Side-chain replacements in a minibinder for a bacterial DUF7689 protein

The target is a bacterial protein containing a DUF7689 domain, and the sequence used may be only one domain of the whole.

Target: MKDRFEKEVVSILPESIKIVELPPGEKHQYNCFAYALDLHDDIEPFKDGFVYSSFVKYLLDKNELEKISEMPQKGDIVLYWNGNDLKHAGKVIDGDIVISKWSGGPLLEHSLLHVPVEYGDRIEYYRILSVSKIKQTLEQHKELNQP

Starting binder, 94 residues: QKDIDIDTAEKVMKILKKDLGMNDKLIKILAKLSNEDEDEDFGFDFDDWEIIKMLKFVLRVIKRQVIEKKKKGGDPEALDKLEDFIDFIIGKIR

Predicted structure:
Amino acid sequence: MKDRFEKEVVSILPESIKIVELPPGEKHQYNCFAYALDLHDDIEPFKDGFVYSSFVKYLLDKNELEKISEMPQKGDIVLYWNGNDLKHAGKVIDGDIVISKWSGGPLLEHSLLHVPVEYGDRIEYYRILSVSKIKQTLEQHKELNQP
Amino acid sequence: QKDIDIDTAEKVMKILKKDLGMNDKLIKILAKLSNEDEDEDFGFDFDDWEIIKMLKFVLRVIKRQVIEKKKKGGDPEALDKLEDFIDFIIGKIR
């Protein structure tokens, strides 16, 4: 199945979108927010591997992520907003090149705006100050990590 | 009848390849899907839900690129037809 997935998906992707990692197995699933927050390798805080937008918004409200108003650096978080709905997240690699996880699918490298139309047109950048602090916050406020 | 005529299909294919950098295999898949079939065959040899989801993802990325090109003053008649074509294909896919 992985060989077929790579073969079929590579054949349909625009040139600007590259597979970095094939979809993980069922036990190791994670989503775009988990990836962006560097939580995808530590599944203990969240059993399904998913970090939901409600938790990301909580981190923003508590200033646990530093907003970047100038040029983003490699490793910074990019957030995609449709109005007040946080739709997607990824990590900046270089300039306008992003790596992001597509839900239960692959990890993709793509241009900043080569994302689905539903992700909206407002983009914000943030920087992780402490992954361990984010993990602590998730443990203390698991009820905020809801769909 | 919801078919796209041949002239429109050719414009769409050229835009997809030339202006958006689309892969020839994807263009052929979309051309195959644009053909109306009363048998309700959704036009895919794909029987894997994960591959179908990725195709829908790609179509929505293309749709965003069409919208962005219209904002930058691209040919609105051709781009509107391309957007309608993409929406038609998305609606056909399970």
């Amino acid at each position: 199945m992985k060989d077929r997935f790579e073969k079929e998906v590579v054949s349909i992707l625009p040139e600007s979108i590259k597979i970095v990692e094939l979809p993980p197995g069922e036990k190791h699933q994670y989503n775009c927010f988990a990836y962006a927050l560097d939580l995808h390798d530590d599944i203990e805080p969240f059993k399904d591997g998913f970090v939901y937008s409600s938790f990301v918004k909580y981190l923003l409200d508590k200033n646990e992520l530093e907003k970047i108003s100038e040029m983003p650096q490699k490793g910074d978080i990019v957030l995609y907003w449709n109005g007040n709905d946080l739709k997607h997240a990824g990590k900046v690699i270089d300039g306008d090149i992003v790596i992001s996880k597509w839900s239960g699918g692959p990890l993709l490298e793509h241009s900043l705006l080569h994302v689905p139309v539903e992700y909206g047109d407002r983009i914000e950048y943030y920087r992780i100050l402490s992954v361990s602090k984010i993990k602590q916050t998730l443990e203390q406020h698991k009820e905020l990590n809801q769909p | 009848q919801k078919d796209i005529d041949i002239d429109t299909a050719e414009k769409v294919m050229k835009i997809l390849k030339k202006d958006l950098g689309m892969n020839d295999k994807l263009i052929k898949i979309l051309a195959k899907l644009s053909n109306e079939d009363e048998d309700e065959d959704f036009g895919f040899d794909f029987d894997d839900w994960e591959i179908i989801k990725m195709l829908k993802f790609v179509l929505r990325v293309i749709k965003r690129q069409v919208i962005e090109k219209k904002k930058k003053g691209g040919d609105p008649e051709a781009l509107d037809k391309l957007e309608d074509f993409i929406d038609f294909i998305i609606g056909k896919i399970r």

The site includes a helix near the target's N-terminus (Phe5 to Ile12), neighbouring residues such as Pro14 and Trp102, and a stretch from Leu113 to Asp121. The binder meets it mainly with its third helix, helped by its second helix and by loops. All structures and binding effects described here are computed, and none has been measured. Replacements are always in the binder, and the starting design is the first lead.

1. The mutant under evaluation is K25Y/M54F/F57I, and it is predicted to bind far more loosely than the current lead. In the lead, binder Lys25 touches target Ser11, Met54 rests on target Phe5, Val9 and Pro106, and Phe57 covers target Trp102, Leu108 and Pro116. The mutant has no reliable bound arrangement. A rigid ring may fit poorly where flexible methionine sat, but any of the replacements could be responsible. The lead stands.

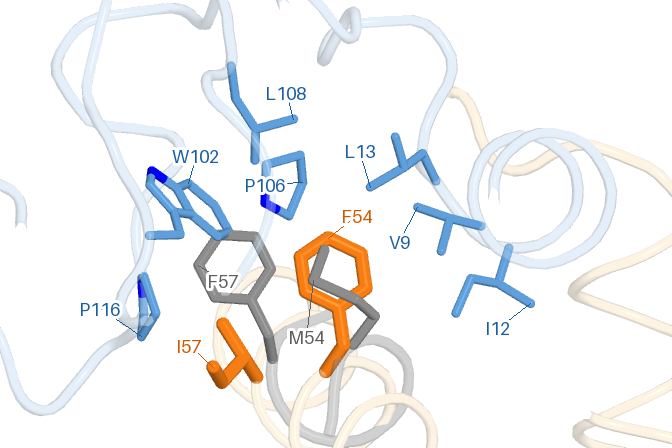
M54F and F57I near target Phe5's neighbour Val9, Trp102, Pro106 and Pro116, with old side chains gray, new ones orange and target residues blue. Here and below, any dashes link polar atoms that lie close in one sampled model; a bond that most other predictions lack is treated as absent in the text.

2. Owing to R60K/R64N/K71R, the modelled complex strengthens. Binder Lys60 and Arg71 keep their predecessors' salt bridges to target Glu118 and Asp121. Asn64 reaches less of the target than arginine did, hydrogen-bonding to the Val115 backbone and touching Val117. Elsewhere, binder Lys25 and Lys53 gain hydrogen bonds to target Ser11 and Ser103, and binder Val61 meets target Trp102. The shorter side chain may let the helix settle better, although no replacement is isolated. This mutant becomes the lead.

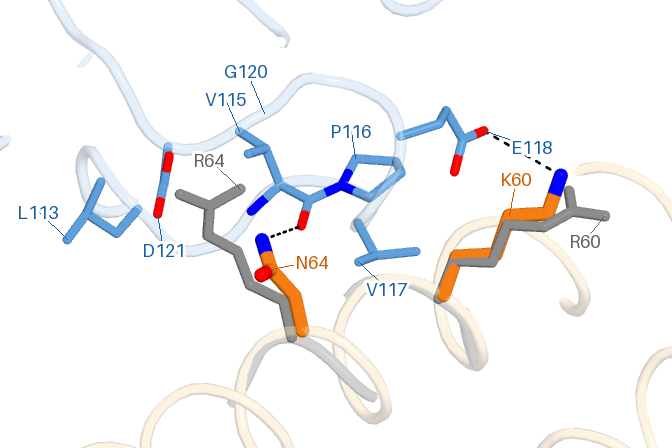
R64N and R60K beside target Val115, Pro116, Val117 and Glu118.

3. E68I may render the binder more potent than the current lead, according to the prediction. Binder Glu68 has no lasting contact with the target, whereas isoleucine lies against target Leu113. Binder Asn64 also gains a hydrogen bond to the Leu113 backbone and a contact with target Pro116. The likely benefit is that a nonpolar side chain now shields a leucine from water. E68I is carried forward.

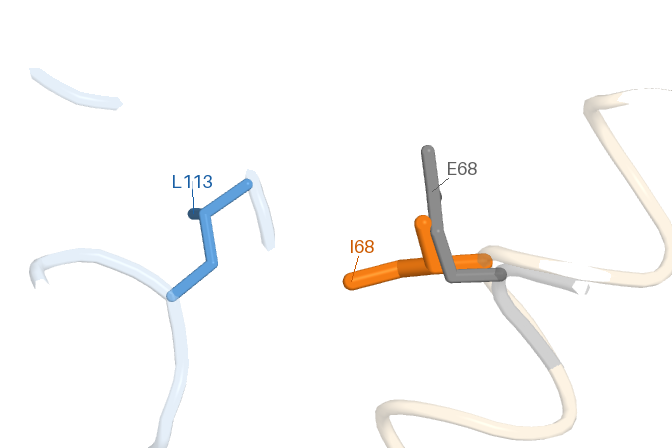
E68I with target Leu113.

4. If the binder undergoes V61T/N64Y, its complex is expected to form about as readily as the current lead's. Binder Thr61 keeps target His114 and Val115 but loses valine's contacts with Ile17, Trp102 and Pro116. Tyr64 exchanges asparagine's hydrogen bonds to the target backbone at Leu113 and Val115 for others at Gly120 and Asp121. Losses and gains may cancel, and neither replacement is kept.

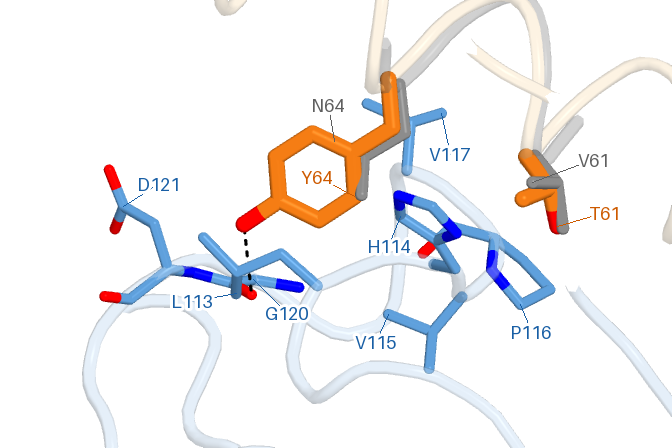
N64Y and V61T along target Leu113 to Val117, Gly120 and Asp121.

5. The predicted effect of L26D/L55V on binding is strongly detrimental. Both binder leucines lie against target Ile12. Valine preserves that contact, but aspartate only grazes target Ser11, Ile12 and Leu13, and binder Asn23 loses its hydrogen bond to the Ser11 backbone. A carboxylate is costly to bury against nonpolar surface, which makes L26D the likelier cause, though valine's smaller size may contribute. The lead is unchanged.

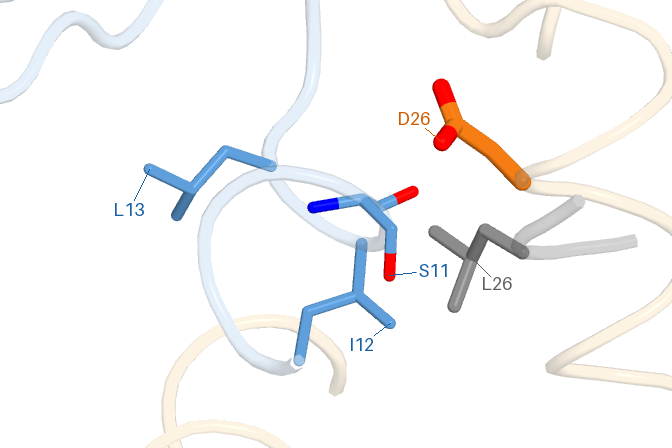
L26D next to target Ser11, Ile12 and Leu13.

6. With F44Y/V58F, the resulting binder is predicted to be much looser than the current lead. Binder Phe44 touches target Glu8, while tyrosine finds no stable partner. Phe58 extends beyond valine's contact with target Pro14 to Val9, Ile12, Leu13, Ile17 and Trp102. However, binder Gly21 loses its backbone hydrogen bond to target Glu15, and binder Val61 leaves target Ile17. The ring may wedge the surfaces apart despite touching more residues. Both replacements are discarded.

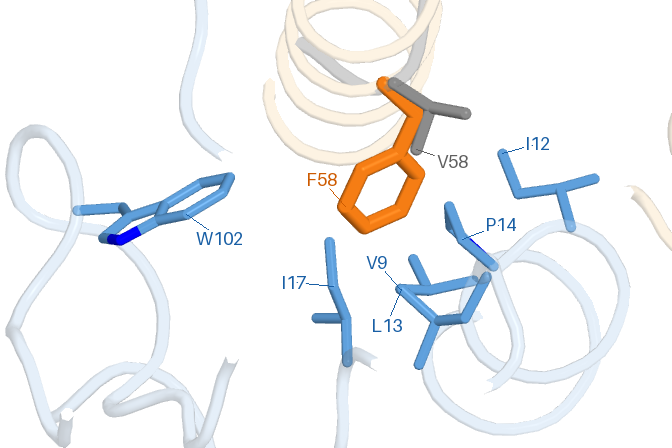
V58F among target Val9, Ile12, Leu13, Pro14, Ile17 and Trp102.

7. Owing to D45E/M54N/V61I, the predicted complex weakens greatly. In the lead, binder Asp45 forms a salt bridge with target Arg4, Met54 covers target Phe5, Val9 and Pro106, and Val61 nestles among target Ile17, Trp102 and His114 to Pro116. The mutant cannot be placed with confidence. Polar asparagine seems ill suited to methionine's hydrophobic surroundings, but the other replacements may share the blame. The lead remains.

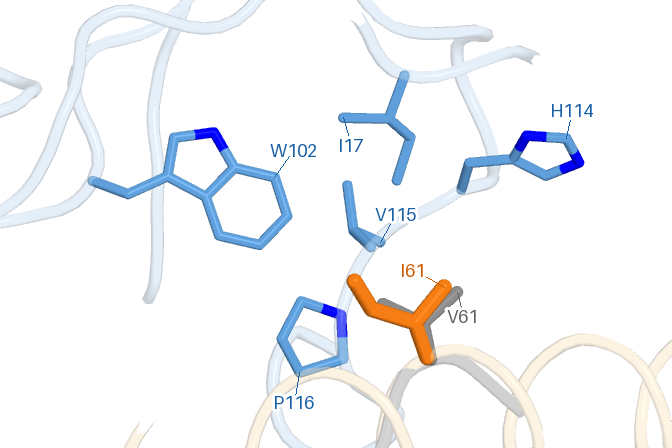
V61I with target Ile17, Trp102, His114, Val115 and Pro116.

8. F57M/N64L may make the binder more potent in the model. At this stage binder Phe57 rests only on target Trp102, and methionine reaches Pro116 as well. Leu64 gives up asparagine's hydrogen bonds and lies on target Val115 and Val117. Binder Phe44 also gains target Ile12, and binder Lys60 gains target Val117. Better nonpolar fit is a plausible explanation, but the credit cannot be divided. The pair enters the lead.

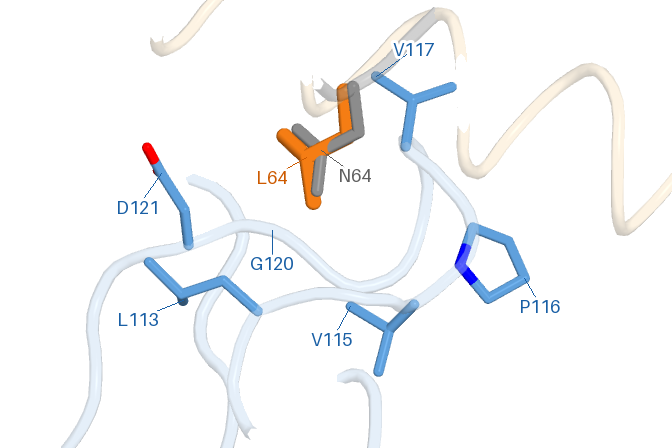
N64L beside target Leu113, Val115, Pro116 and Val117.

9. If the binder undergoes L26A/Q65K, its complex is predicted to form less readily. Binder Ala26 still touches target Ile12, with much less side chain to offer. Lys65 stays against target His114 but lacks glutamine's hydrogen bond to the Leu113 backbone. Binder Met22 also parts from target Pro14, and binder Phe44 from target Glu8 and Ile12. Thinner packing, the missing bond or both could account for this, and the current lead is retained.

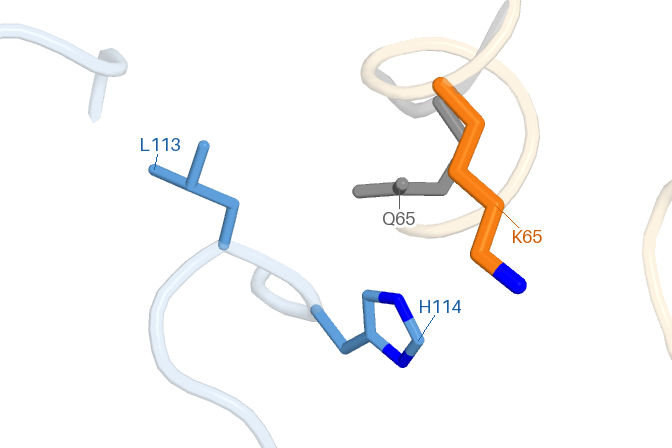
Q65K with target Leu113 and His114.

10. The computed effect of N23T/E50D on binding is roughly neutral. Binder Asn23 hydrogen-bonds to the target backbone at Ser11 and Leu13, and threonine keeps only the Ser11 bond. Asp50, shorter than glutamate, scarcely reaches target Phe5. These interactions appear dispensable in this setting, but the mutant offers no advantage and is set aside.

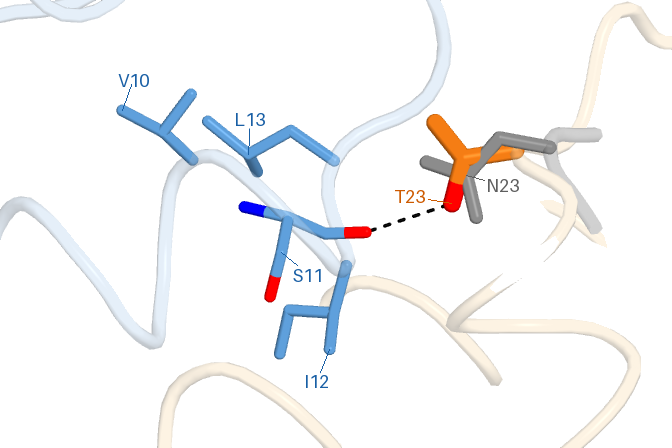
N23T alongside target Val10, Ser11, Ile12 and Leu13.

11. Next is K60G, which is predicted to bind about as tightly as the current lead. Glycine removes the binder lysine's salt bridge to target Glu118 and its packing on Pro116 to Glu118. The main-chain hydrogen bond to target Val117 survives, since it needs no side chain. The salt bridge seems to contribute little, as is common for charge pairs competing with water. The lead keeps Lys60.

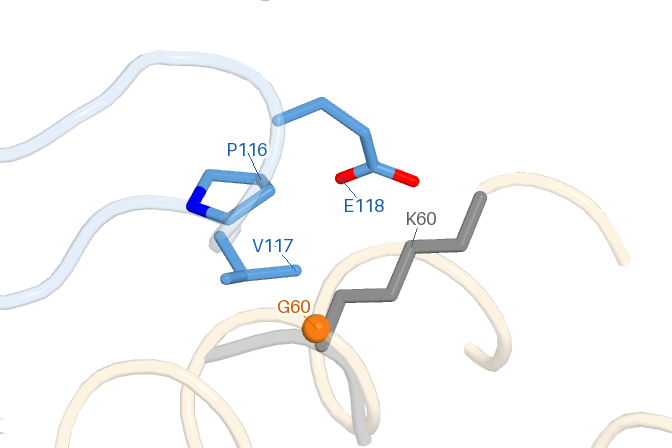
K60G with target Pro116, Val117 and Glu118.

12. Owing to L26Q/V58E, the modelled complex weakens sharply. In the lead, binder Leu26 and Val58 face the nonpolar target residues Ile12 and Pro14. No dependable binding position emerges for the mutant. An amide and a carboxylate would probably shed water here without finding polar partners, although their separate costs are unknown. Neither is carried forward.

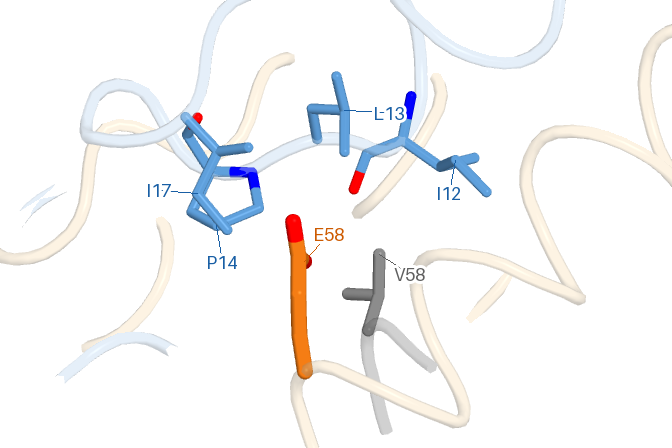
V58E, with the mutant laid onto the earlier design's pose, near target Ile12, Leu13, Pro14 and Ile17.

13. L64H may leave the binder about equally potent in the prediction. Binder Leu64 rests on target Val115 and Val117. Histidine instead hydrogen-bonds to the Val115 backbone and touches Pro116, Val117 and Gly120. This part of the target offers both nonpolar side chains and accessible backbone, so either chemistry can apparently serve. Leucine stays in the lead.

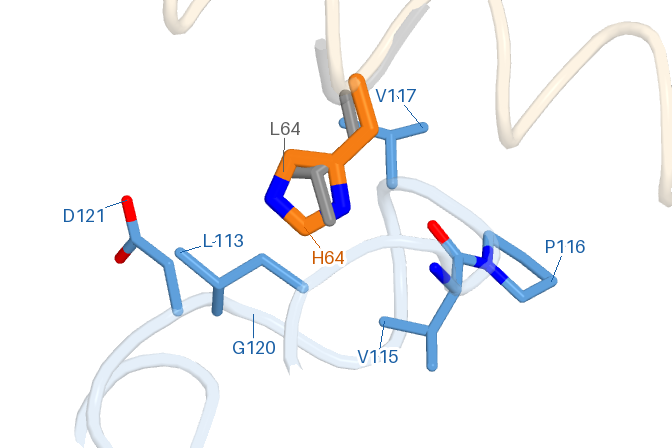
L64H beside target Val115, Pro116, Val117 and Gly120.

14. If the binder undergoes K25N/L55F, its complex is expected to form more readily. Binder Asn25 surrenders lysine's salt bridge to target Glu8 but hydrogen-bonds to both the backbone and side chain of target Ser11. Phe55 takes over leucine's contact with target Ile12. Binder Asn23 now touches Ile12 too, binder Asp45 meets Glu8, and binder Lys53 bonds to target Ser103. Together the replacements may seat the binder more closely on the target helix, and this mutant becomes the lead.

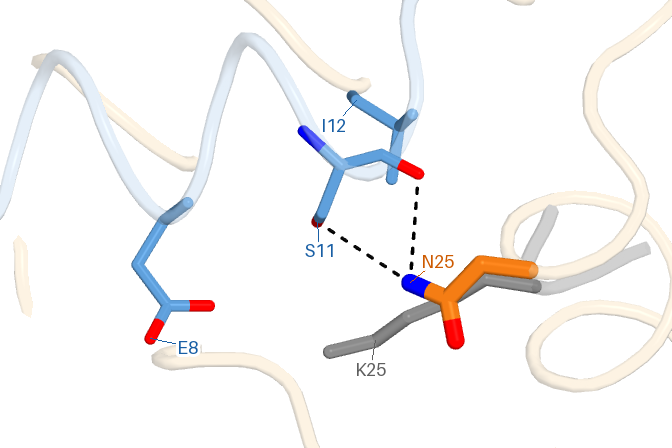
K25N with target Glu8, Ser11 and Ile12.

15. The predicted effect of N23T/L64N on binding is detrimental. Binder Thr23 lacks asparagine's hydrogen bond to the target Leu13 backbone and its contact with Ile12. Asn64 bonds to the target backbone at Leu113 and Val115 but loses leucine's packing on Val115. N23T was tolerated in mutant 10, which casts suspicion on L64N, though the binder around position 23 has since changed. The current lead holds.

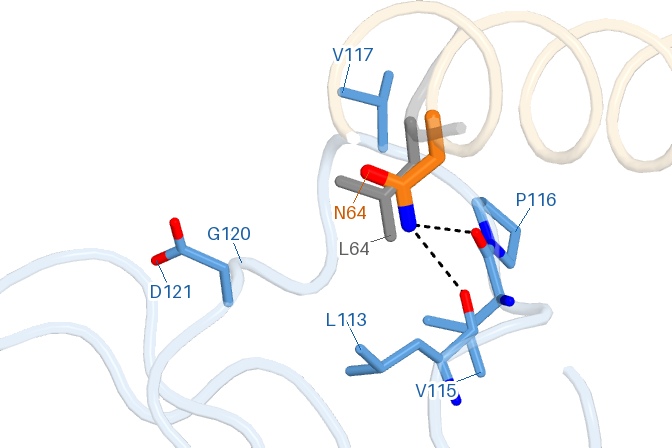
L64N near target Leu113, Val115, Pro116 and Val117.

16. The mutant F44I/I51Q is computed to be a looser binder than the current lead. Binder Phe44 lies on target Glu8 and Ile12, and isoleucine maintains neither contact. Binder Ile51 spans target Arg4, Phe5 and Glu8, whereas glutamine retains only Glu8. Both replacements uncover part of the target helix, which probably explains the decline, and both are dropped.

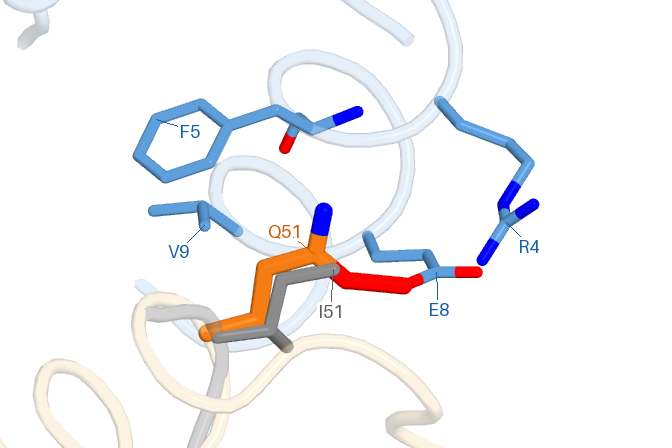
I51Q against target Arg4, Phe5, Glu8 and Val9.

17. With V58L, the predicted complex stays about as stable as before. Binder Val58 now only brushes target Ile12, Leu13 and Pro14, and leucine settles against them. Meanwhile binder Asn25 loses its bond to the target Ser11 side chain, and binder Lys60 its packing on target Val117. There seems to be room for a slightly larger aliphatic group but no net reward, so valine remains.

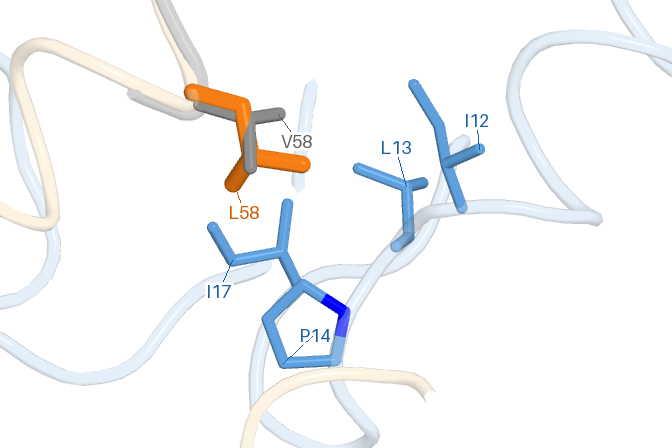
V58L with target Ile12, Leu13, Pro14 and Ile17.

The best design overall is mutant 14, which differs from the start by K25N/L55F/F57M/R60K/R64L/E68I/K71R. It is predicted to bind far better than the starting binder, and its interface is modelled with confidence.

Final binder: QKDIDIDTAEKVMKILKKDLGMNDNLIKILAKLSNEDEDEDFGFDFDDWEIIKMFKMVLKVIKLQVIIKKRKGGDPEALDKLEDFIDFIIGKIR

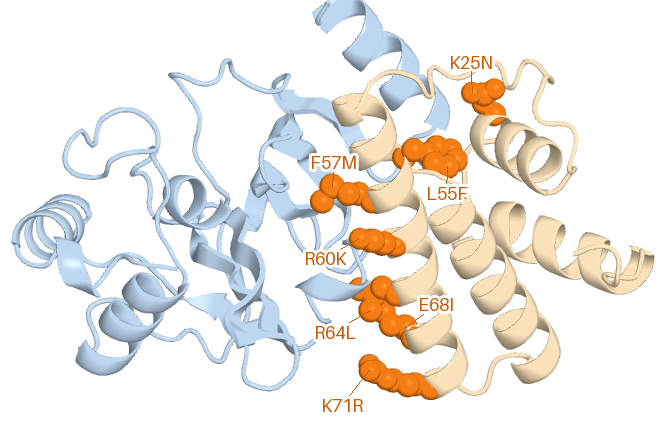
The whole final complex, with the target pale blue, the binder pale orange and the side chains that differ from the start as orange spheres.

For this target, the predictions favor a largely nonpolar binding face. Binder Leu26, Phe44 and Phe55 gather around target Ile12, while binder Ile51 and Met54 cover target Phe5. Binder Met57 and Val61 meet target Trp102 and Pro116, and position 58 suits valine or leucine. Further along, leucine or histidine serves at binder position 64, beside target Val115 and Val117. Isoleucine at position 68, against target Leu113, is the only gain traced to a single replacement.

The favored polar groups are amides that reach the target backbone: binder Asn23 and Asn25 at target Ser11, and binder Gln65 at target Leu113. Binder Asp45 and Arg71 pair with target Arg4 and Asp121, although their worth is not tested separately, and the salt bridge from binder position 60 appears optional.

The predictions argue against polar or charged side chains at binder positions 26, 51, 54 and 58, phenylalanine at 54 or 58, alanine at 26, and tyrosine or isoleucine at 44. Each of these warnings is an inference from mutants carrying several replacements.